Designing a nanobody against a bacterial DUF4911 protein

A tyrosine on a loop stands out at the edge of an otherwise largely helical site on this bacterial DUF4911 domain-containing protein. The binder is a nanobody of 113 residues. Every structure and binding effect described here comes from computation, with nothing measured.

Target sequence: METLKILYRIPSQYIAYLKTTIESYDGMAVVTTVDPQAALVELKVSPGCETLIHELLDHLTIYENIPLTRIVRPGPNQP

Starting nanobody: EVQLVESGGGVVQPGGSLRLSCVASRITKSLGLMAWYRQTPGNQRDWLATINIGGTARYADSVKGRFTVSRDNAKNTVYLQMNSLRPEDTALYYCRDVGRGYWGQGTLVTVSS

Computed backbone of the complex, before any changes:
Amino acid sequence: METLKILYRIPSQYIAYLKTTIESYDGMAVVTTVDPQAALVELKVSPGCETLIHELLDHLTIYENIPLTRIVRPGPNQP
Amino acid sequence: EVQLVESGGGVVQPGGSLRLSCVASRITKSLGLMAWYRQTPGNQRDWLATINIGGTARYADSVKGRFTVSRDNAKNTVYLQMNSLRPEDTALYYCRDVGRGYWGQGTLVTVSS
């Protein structure tokens, strides 16, 4: 199965915290900085880990007030 | 199968201190993002503090300055030092590995004269 790739915007000061936090979990996901100037990271989530990664990210945003914004590409509906 | 066991709860007077421990057993990897919660009867579980493997800690406003979370990765143990305790801190205290979804059984803290 193909890994799930999700884009997030996160202030650069939290990128190391996010990376250390996620990558300490064996095989759950890999965090890659896509554009440090635009504060963009990509999470490559292993199959079957989507629910756990969402719980982890929800904890960071809801309780720790880390501003994570998922970047969602609009669907193809333009002529 | 990872098992988390909290300990260190007890009865303490207002203004007192307690140190809670959360020990993991049967672990094959390091503990991940570890968090402390508490729950009183009839209420939702409240988040208190979080510490990641690198030692970075974050706190809920209600306990900031009074509680300190720490960890000893060599012992697979996380601690919660609770100072200046108040009657409203009376609760069942839980630890959790957030990214794995594991919960402990809880340790009771009672703050009363």

Residues are numbered sequentially along each chain, without an antibody numbering scheme. The loop tyrosine is the target's Tyr25, and the helices contribute Tyr17, Thr21, Glu55, Leu56, His59 and Glu64, among others. Each step changes the nanobody and is compared with the current lead, initially the starting design.

Step 1. Lysine 29 to isoleucine in CDR1 comes with asparagine 52 to isoleucine in CDR2. Lys29 only grazes target Asp26, while Asn52 lies against target Tyr17 and hydrogen-bonds to Thr21. Predicted binding is essentially unchanged, and the pair is set aside. Ile29 makes no lasting contact, and Ile52 rests on target Thr20, so nonpolar packing may offset the lost hydrogen bond.

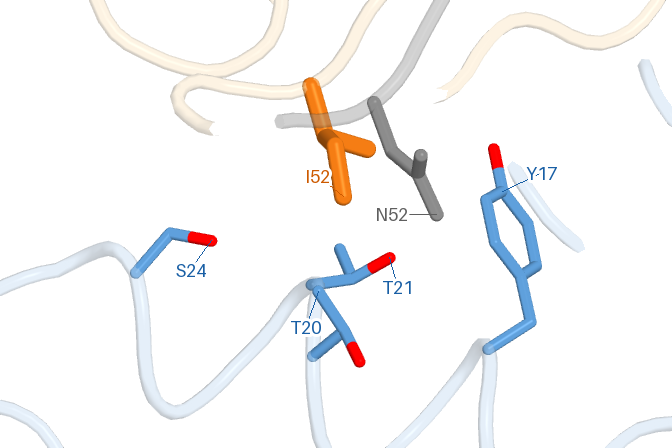
Asparagine 52 to isoleucine near target Tyr17, Thr20 and Thr21, with the old side chain gray, the new one orange and target residues blue. Throughout, dashed lines are the polar contacts of just the one model drawn; a bond that most other predictions lack is treated as absent in the text.

Step 2. CDR2 takes glycine 54 to histidine and threonine 56 to isoleucine. Gly54 brushes target Thr20, and Thr56 sits on target Tyr17. The pair is predicted to be about neutral and is not kept. Both new side chains reach Thr20, and Ile56 retains Tyr17, but the nanobody's Gly99 loses its backbone hydrogen bond to target Tyr25, perhaps cancelling any gain.

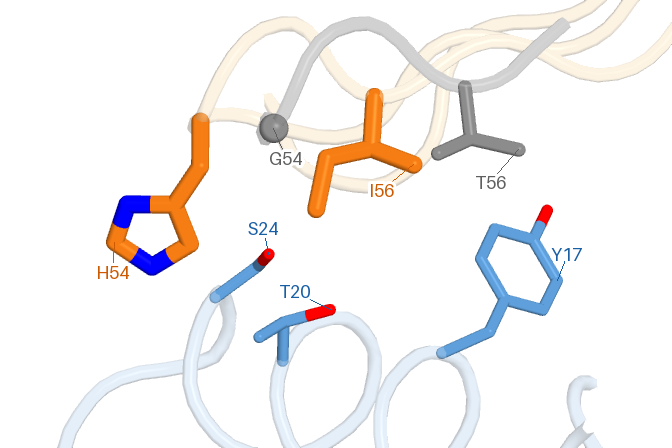
Threonine 56 to isoleucine and glycine 54 to histidine, with target Tyr17, Thr20 and Ser24.

Step 3. Arginine 96 to phenylalanine alters a CDR3 residue that forms a salt bridge with target Glu55. Predicted affinity is lower, so the arginine stays. Phe96 finds no stable partner on the target. A positive charge probably suits the neighborhood of this carboxylate better than an aromatic ring does.

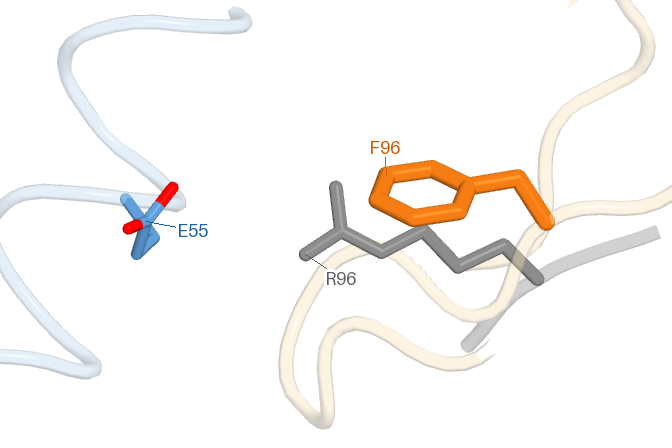
Arginine 96 to phenylalanine, with target Glu55.

Step 4. Threonine 50 to leucine in CDR2 joins aspartate 97 to asparagine and glycine 99 to threonine in CDR3. Thr50 hydrogen-bonds to target His59 and Glu64, while Asp97 and the Gly99 backbone hydrogen-bond to target Tyr25. Predicted binding is sharply reduced, and the set is dropped. The variant cannot be placed reliably on the target. Disturbing polar contacts on both sides of the site may be too much, but no single change can be blamed.

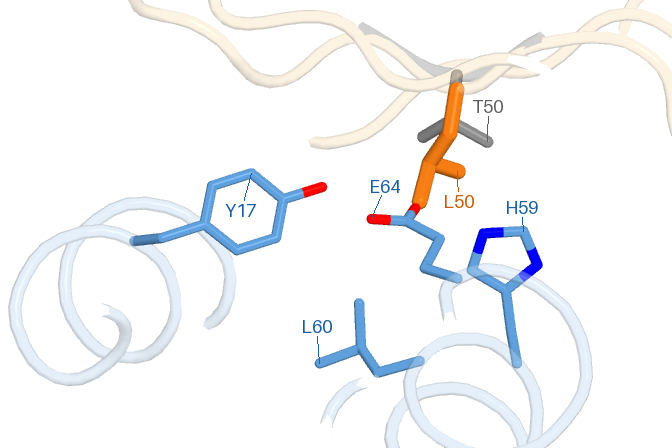
Threonine 50 to leucine, overlaid on the earlier design's pose, with target Tyr17, His59, Leu60 and Glu64.

Step 5. Leucine 33 to tyrosine in CDR1 is paired with arginine 58 to aspartate in CDR2. Leu33 touches target Thr21 and Leu56, and its backbone hydrogen-bonds to Tyr25. Arg58 lies along target Tyr17, Glu64 and Ile66, holding Glu64 by a salt bridge and a hydrogen bond to its backbone. The combination is expected to reduce affinity and is discarded. Tyr33 reaches target His59, Leu60 and Glu64, but Asp58 puts a negative charge beside Glu64, and framework Trp47 slips off His59 and Glu64. Repulsion is a plausible cause, though the tyrosine may contribute.

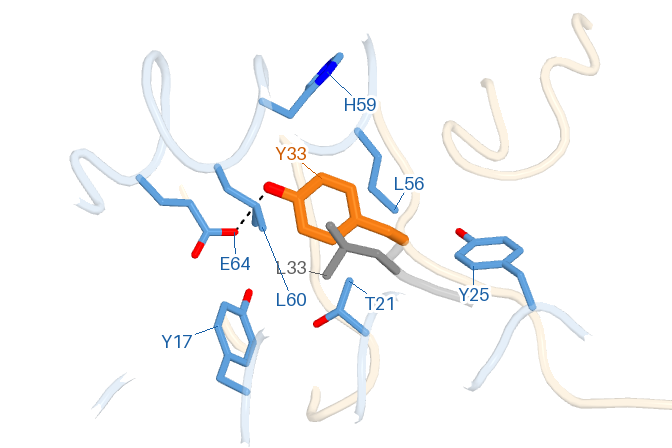
Leucine 33 to tyrosine, with target Thr21, Tyr25, Leu56, His59, Leu60 and Glu64.

Step 6. Leucine 33 to proline is tried alone, at the residue spanning target Thr21 and Leu56. This is predicted to be deleterious, and leucine remains. Pro33 touches Thr21 and Tyr25 but no longer reaches Leu56, and the backbone hydrogen bond to Tyr25 disappears. Proline is short and has no amide hydrogen to donate, either of which could matter here.

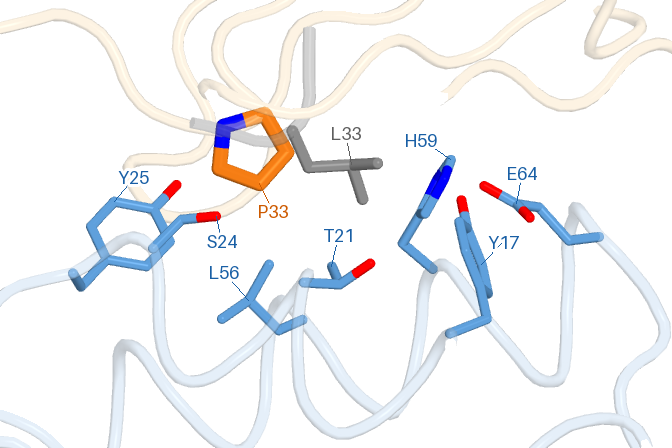
Leucine 33 to proline, with target Thr21, Tyr25 and Leu56.

Step 7. CDR2 receives isoleucine 53 to valine, threonine 56 to methionine and arginine 58 to histidine. Ile53 rests on target Ser24, Thr56 on Tyr17, and Arg58 on Tyr17, Glu64 and Ile66. Predicted affinity is about the same, and the current lead stands. Val53 and Met56 keep their predecessors' partners. His58 gives up the salt bridge and Ile66 but still touches Tyr17 and hydrogen-bonds to Glu64, which appears sufficient in this combination.

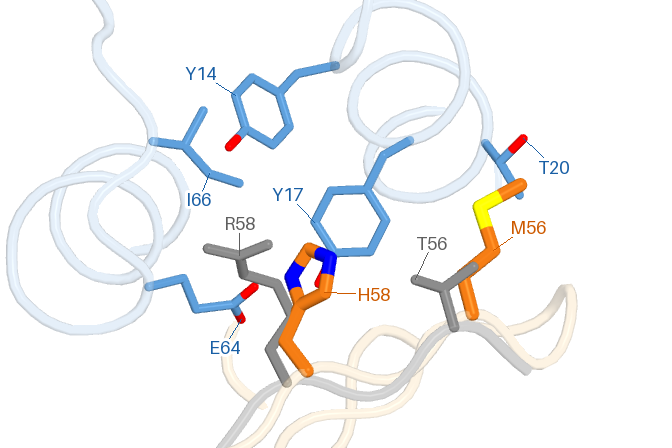
Arginine 58 to histidine and threonine 56 to methionine, with target Tyr17, Glu64 and Ile66.

Step 8. Glycine 99 to histidine adds a side chain where the CDR3 backbone hydrogen-bonds to target Tyr25. The change is predicted to be roughly neutral and is not adopted. His99 reaches target Leu52, and the nanobody's Ile53 now meets Tyr25. However, positions 97 and 99 lose their hydrogen bonds to Tyr25, and the salt bridge from Arg96 to target Glu55 breaks. It looks like an even trade of polar contacts for packing.

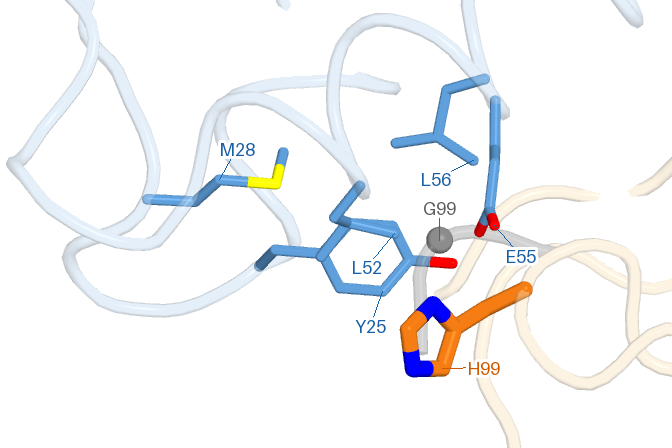
Glycine 99 to histidine, with target Tyr25, Leu52, Glu55 and Leu56.

Step 9. Glycine 32 to isoleucine in CDR1 accompanies aspartate 97 to methionine and glycine 99 to lysine. Gly32 skims target Ser24 and Tyr25, and the other two hydrogen-bond to Tyr25. Predicted binding is reduced, so none is kept. Ile32 presses on Ser24 and Tyr25, and Lys99 on Tyr25 and target Leu52, while Met97 has no steady partner. The nanobody's Leu33 also loses target Leu56 and its hydrogen bond to Tyr25. Added bulk seems a poor replacement for the polar network around this tyrosine.

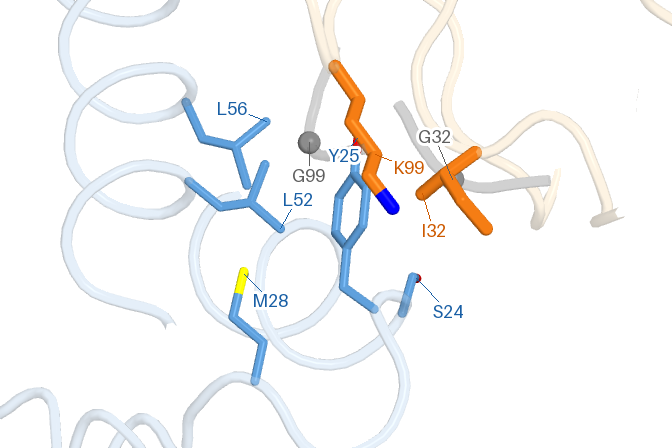
Glycine 99 to lysine and glycine 32 to isoleucine, with target Ser24, Tyr25 and Leu52.

Step 10. Asparagine 52 to glycine removes the side chain that touches target Tyr17 and hydrogen-bonds to Thr21. Affinity is predicted to be lower, and asparagine is retained. Gly52 makes no lasting contact, and the nanobody's Trp47, Thr50 and Thr56 each lose some packing. A side chain here probably helps seat CDR2 against the helix.

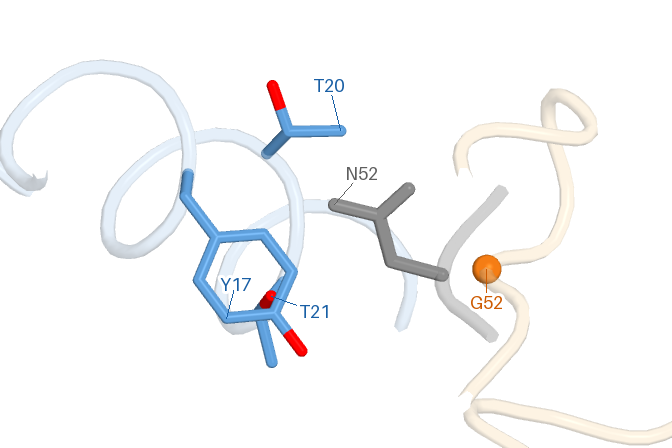
Asparagine 52 to glycine, with target Tyr17, Thr20 and Thr21.

Step 11. Leucine 33 to phenylalanine is combined with arginine 96 to isoleucine. Leu33 touches target Thr21 and Leu56, and Arg96 pairs with target Glu55. Predicted binding is improved, and this variant becomes the current lead. Phe33 keeps the backbone hydrogen bond to Tyr25 and spreads across target Tyr17, Thr21, Tyr25, Leu56, His59 and Leu60. Ile96 makes no stable contact, so the ring filling this largely nonpolar surface is the likelier source of the gain.

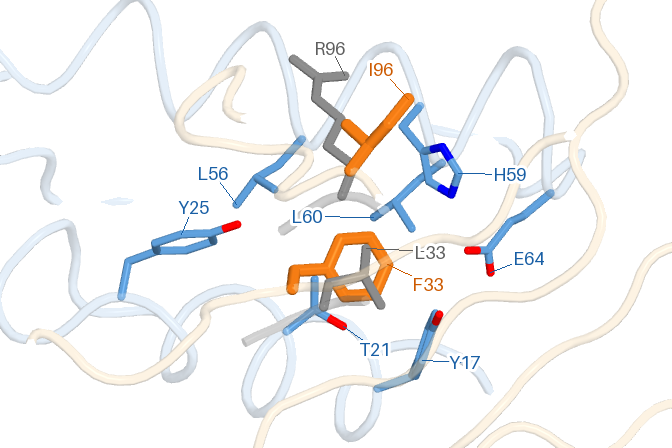
Leucine 33 to phenylalanine and arginine 96 to isoleucine, with target Tyr17, Thr21, Tyr25, Leu56, His59 and Leu60.

Step 12. Threonine 50 to serine, asparagine 52 to isoleucine and arginine 58 to threonine all fall in CDR2. Thr50 now touches target His59 and hydrogen-bonds to Glu64, Asn52 engages Thr20 and Thr21, and Arg58 still grips Glu64. The set is predicted to be deleterious and is left behind. Ser50 hydrogen-bonds to His59 and Glu64, Ile52 packs without bonding to Thr21, and Thr58 hydrogen-bonds to target Tyr17 instead of Glu64. Since Ile52 was tolerated in step 1, suspicion leans toward the shorter side chains at 58 and 50.

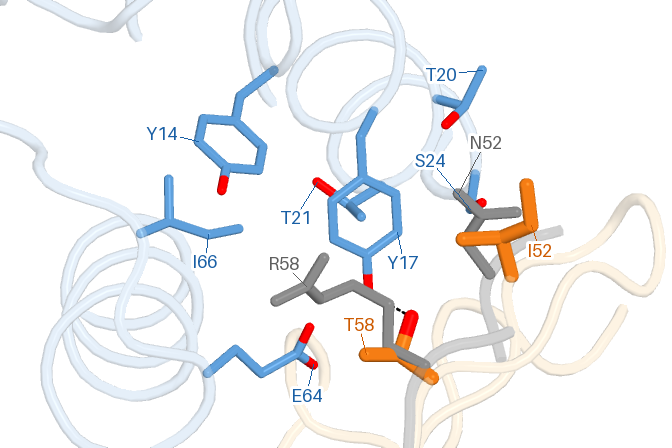
Asparagine 52 to isoleucine and arginine 58 to threonine, with target Tyr17, Thr20, Thr21, Glu64 and Ile66.

Step 13. Lysine 29 to phenylalanine and isoleucine 96 to arginine replace two residues with no steady hold on the target. Predicted binding is little changed, and the current lead is kept. Phe29 stays out of contact, while Arg96 regains its salt bridge to target Glu55. Meanwhile the nanobody's Phe33 loses target Leu60 and its Arg58 loses Ile66, which may offset the restored charge pair.

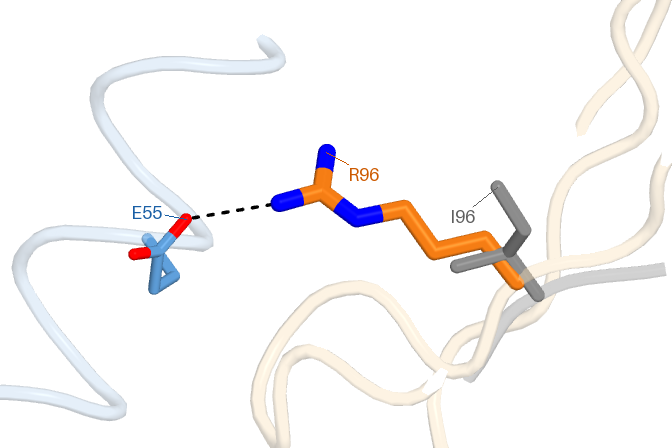
Isoleucine 96 to arginine, with target Glu55.

Step 14. Arginine 58 to tyrosine replaces the residue that lies on target Tyr17 and Ile66 and forms a salt bridge with Glu64. Predicted affinity is far lower, so arginine stays. No dependable model of the complex emerges. Lost charge may be only part of the reason, since histidine was tolerated in step 7; the larger, rigid ring may also fit poorly between these target residues.

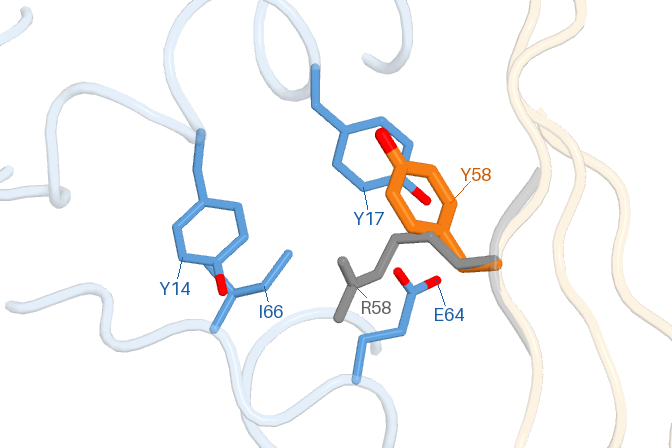
Arginine 58 to tyrosine, overlaid on the earlier design's pose, with target Tyr14, Tyr17, Glu64 and Ile66.

Step 15. Serine 30 to arginine and glycine 32 to alanine in CDR1 come with threonine 50 to valine. Ser30 has no stable partner, Gly32 grazes target Ser24 and Tyr25, and Thr50 touches His59 and hydrogen-bonds to Glu64. Together they are expected to enhance affinity, and all are carried forward. Arg30 forms a salt bridge with target Asp26, Ala32 settles against Ser24 and Tyr25, and Val50 keeps His59 without the hydrogen bond, although Phe33 loses target Tyr17 and Leu60. The new charge pair and snug small side chains could each help, but their shares cannot be separated.

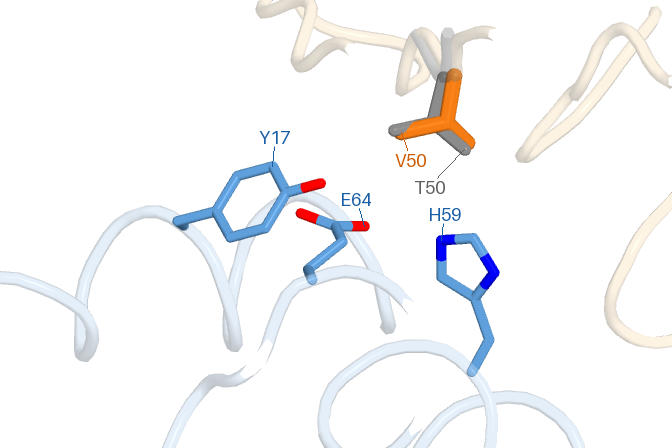
Threonine 50 to valine, with target Tyr17, His59 and Glu64.

Step 16. Asparagine 52 to arginine and threonine 56 to lysine in CDR2 join arginine 100 to lysine in CDR3. Asn52 contacts target Thr20 and Thr21, Thr56 rests on Tyr17, and Arg100 on Tyr25. The set is predicted to be strongly deleterious and is dropped. Its position on the target is too uncertain to read contacts from. Long, positive side chains may be hard to accommodate on the uncharged patch facing CDR2, though Lys100 could also be involved.

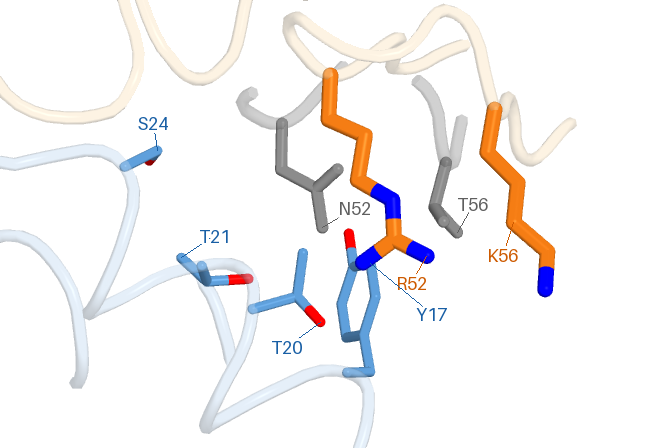
Asparagine 52 to arginine and threonine 56 to lysine, with target Tyr17, Thr20, Thr21 and Ser24.

Step 17. Isoleucine 96 to arginine is now made alone, where the isoleucine has no lasting target contact. The change is predicted to be beneficial and is kept. Arg96 only just reaches target Glu55, so direct contacts do not explain the gain. Longer-range attraction is possible and would fit step 3, although the same change, paired with Phe29, brought no net benefit in step 13.

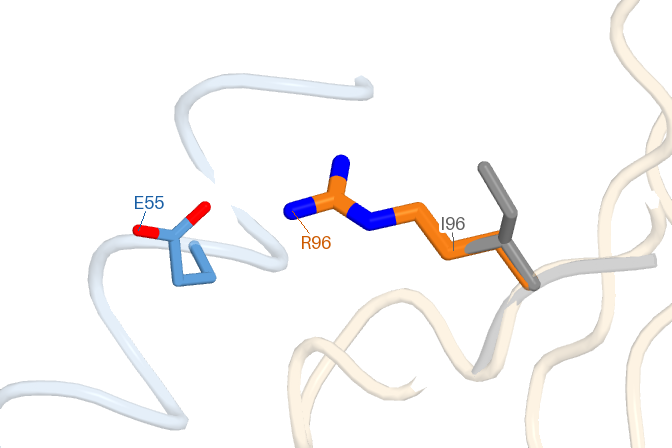
Isoleucine 96 to arginine, with target Glu55.

The design from step 17 is the best of the run, with a confidently modelled interface and much higher predicted affinity than the start. It carries Arg30, Ala32, Phe33 and Val50, with position 96 back at its original arginine.

Final nanobody: EVQLVESGGGVVQPGGSLRLSCVASRITKRLAFMAWYRQTPGNQRDWLAVINIGGTARYADSVKGRFTVSRDNAKNTVYLQMNSLRPEDTALYYCRDVGRGYWGQGTLVTVSS

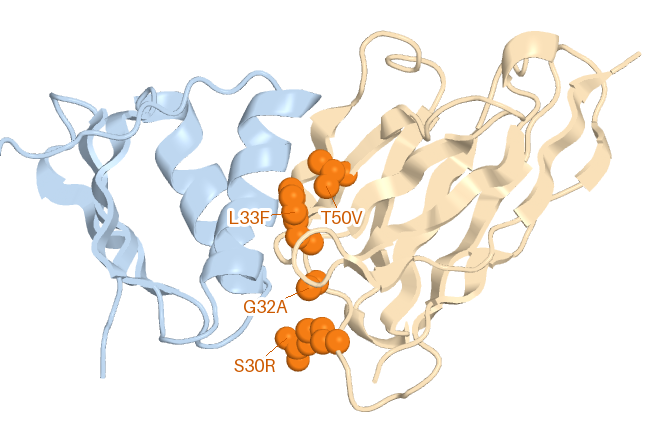
The whole final complex, with the target pale blue, the nanobody pale orange and side chains that differ from the start as orange spheres.

What the predictions favor against this target is a nonpolar center with polar contacts around it. Phenylalanine at nanobody position 33 covers target Thr21, Tyr25, Leu56 and His59, flanked by small Ala32 and Val50, although each arrived alongside other changes. Framework Trp47 and CDR3 Val98 complete the packing on the helix bearing His59. Target Tyr25 takes hydrogen bonds from Asp97 and the backbone at 33 and 99, with Arg100 resting against it.

At the edges, the models favor arginine at 58 for target Glu64, with histidine tolerated in one combination, and arginine at 96 near Glu55. Arg30 is less certain, since its salt bridge to target Asp26 is not among the final contacts. Position 52 suits a medium-sized side chain such as asparagine against target Thr20 and Thr21, while 53 and 56 accept modest nonpolar replacements.

The predictions argue against proline at 33, glycine at 52, tyrosine at 58 and phenylalanine at 96. On weaker evidence from combined changes, they also discourage a negative charge facing Glu64, long positive side chains at 52 and 56, and replacing Asp97 and Gly99 together.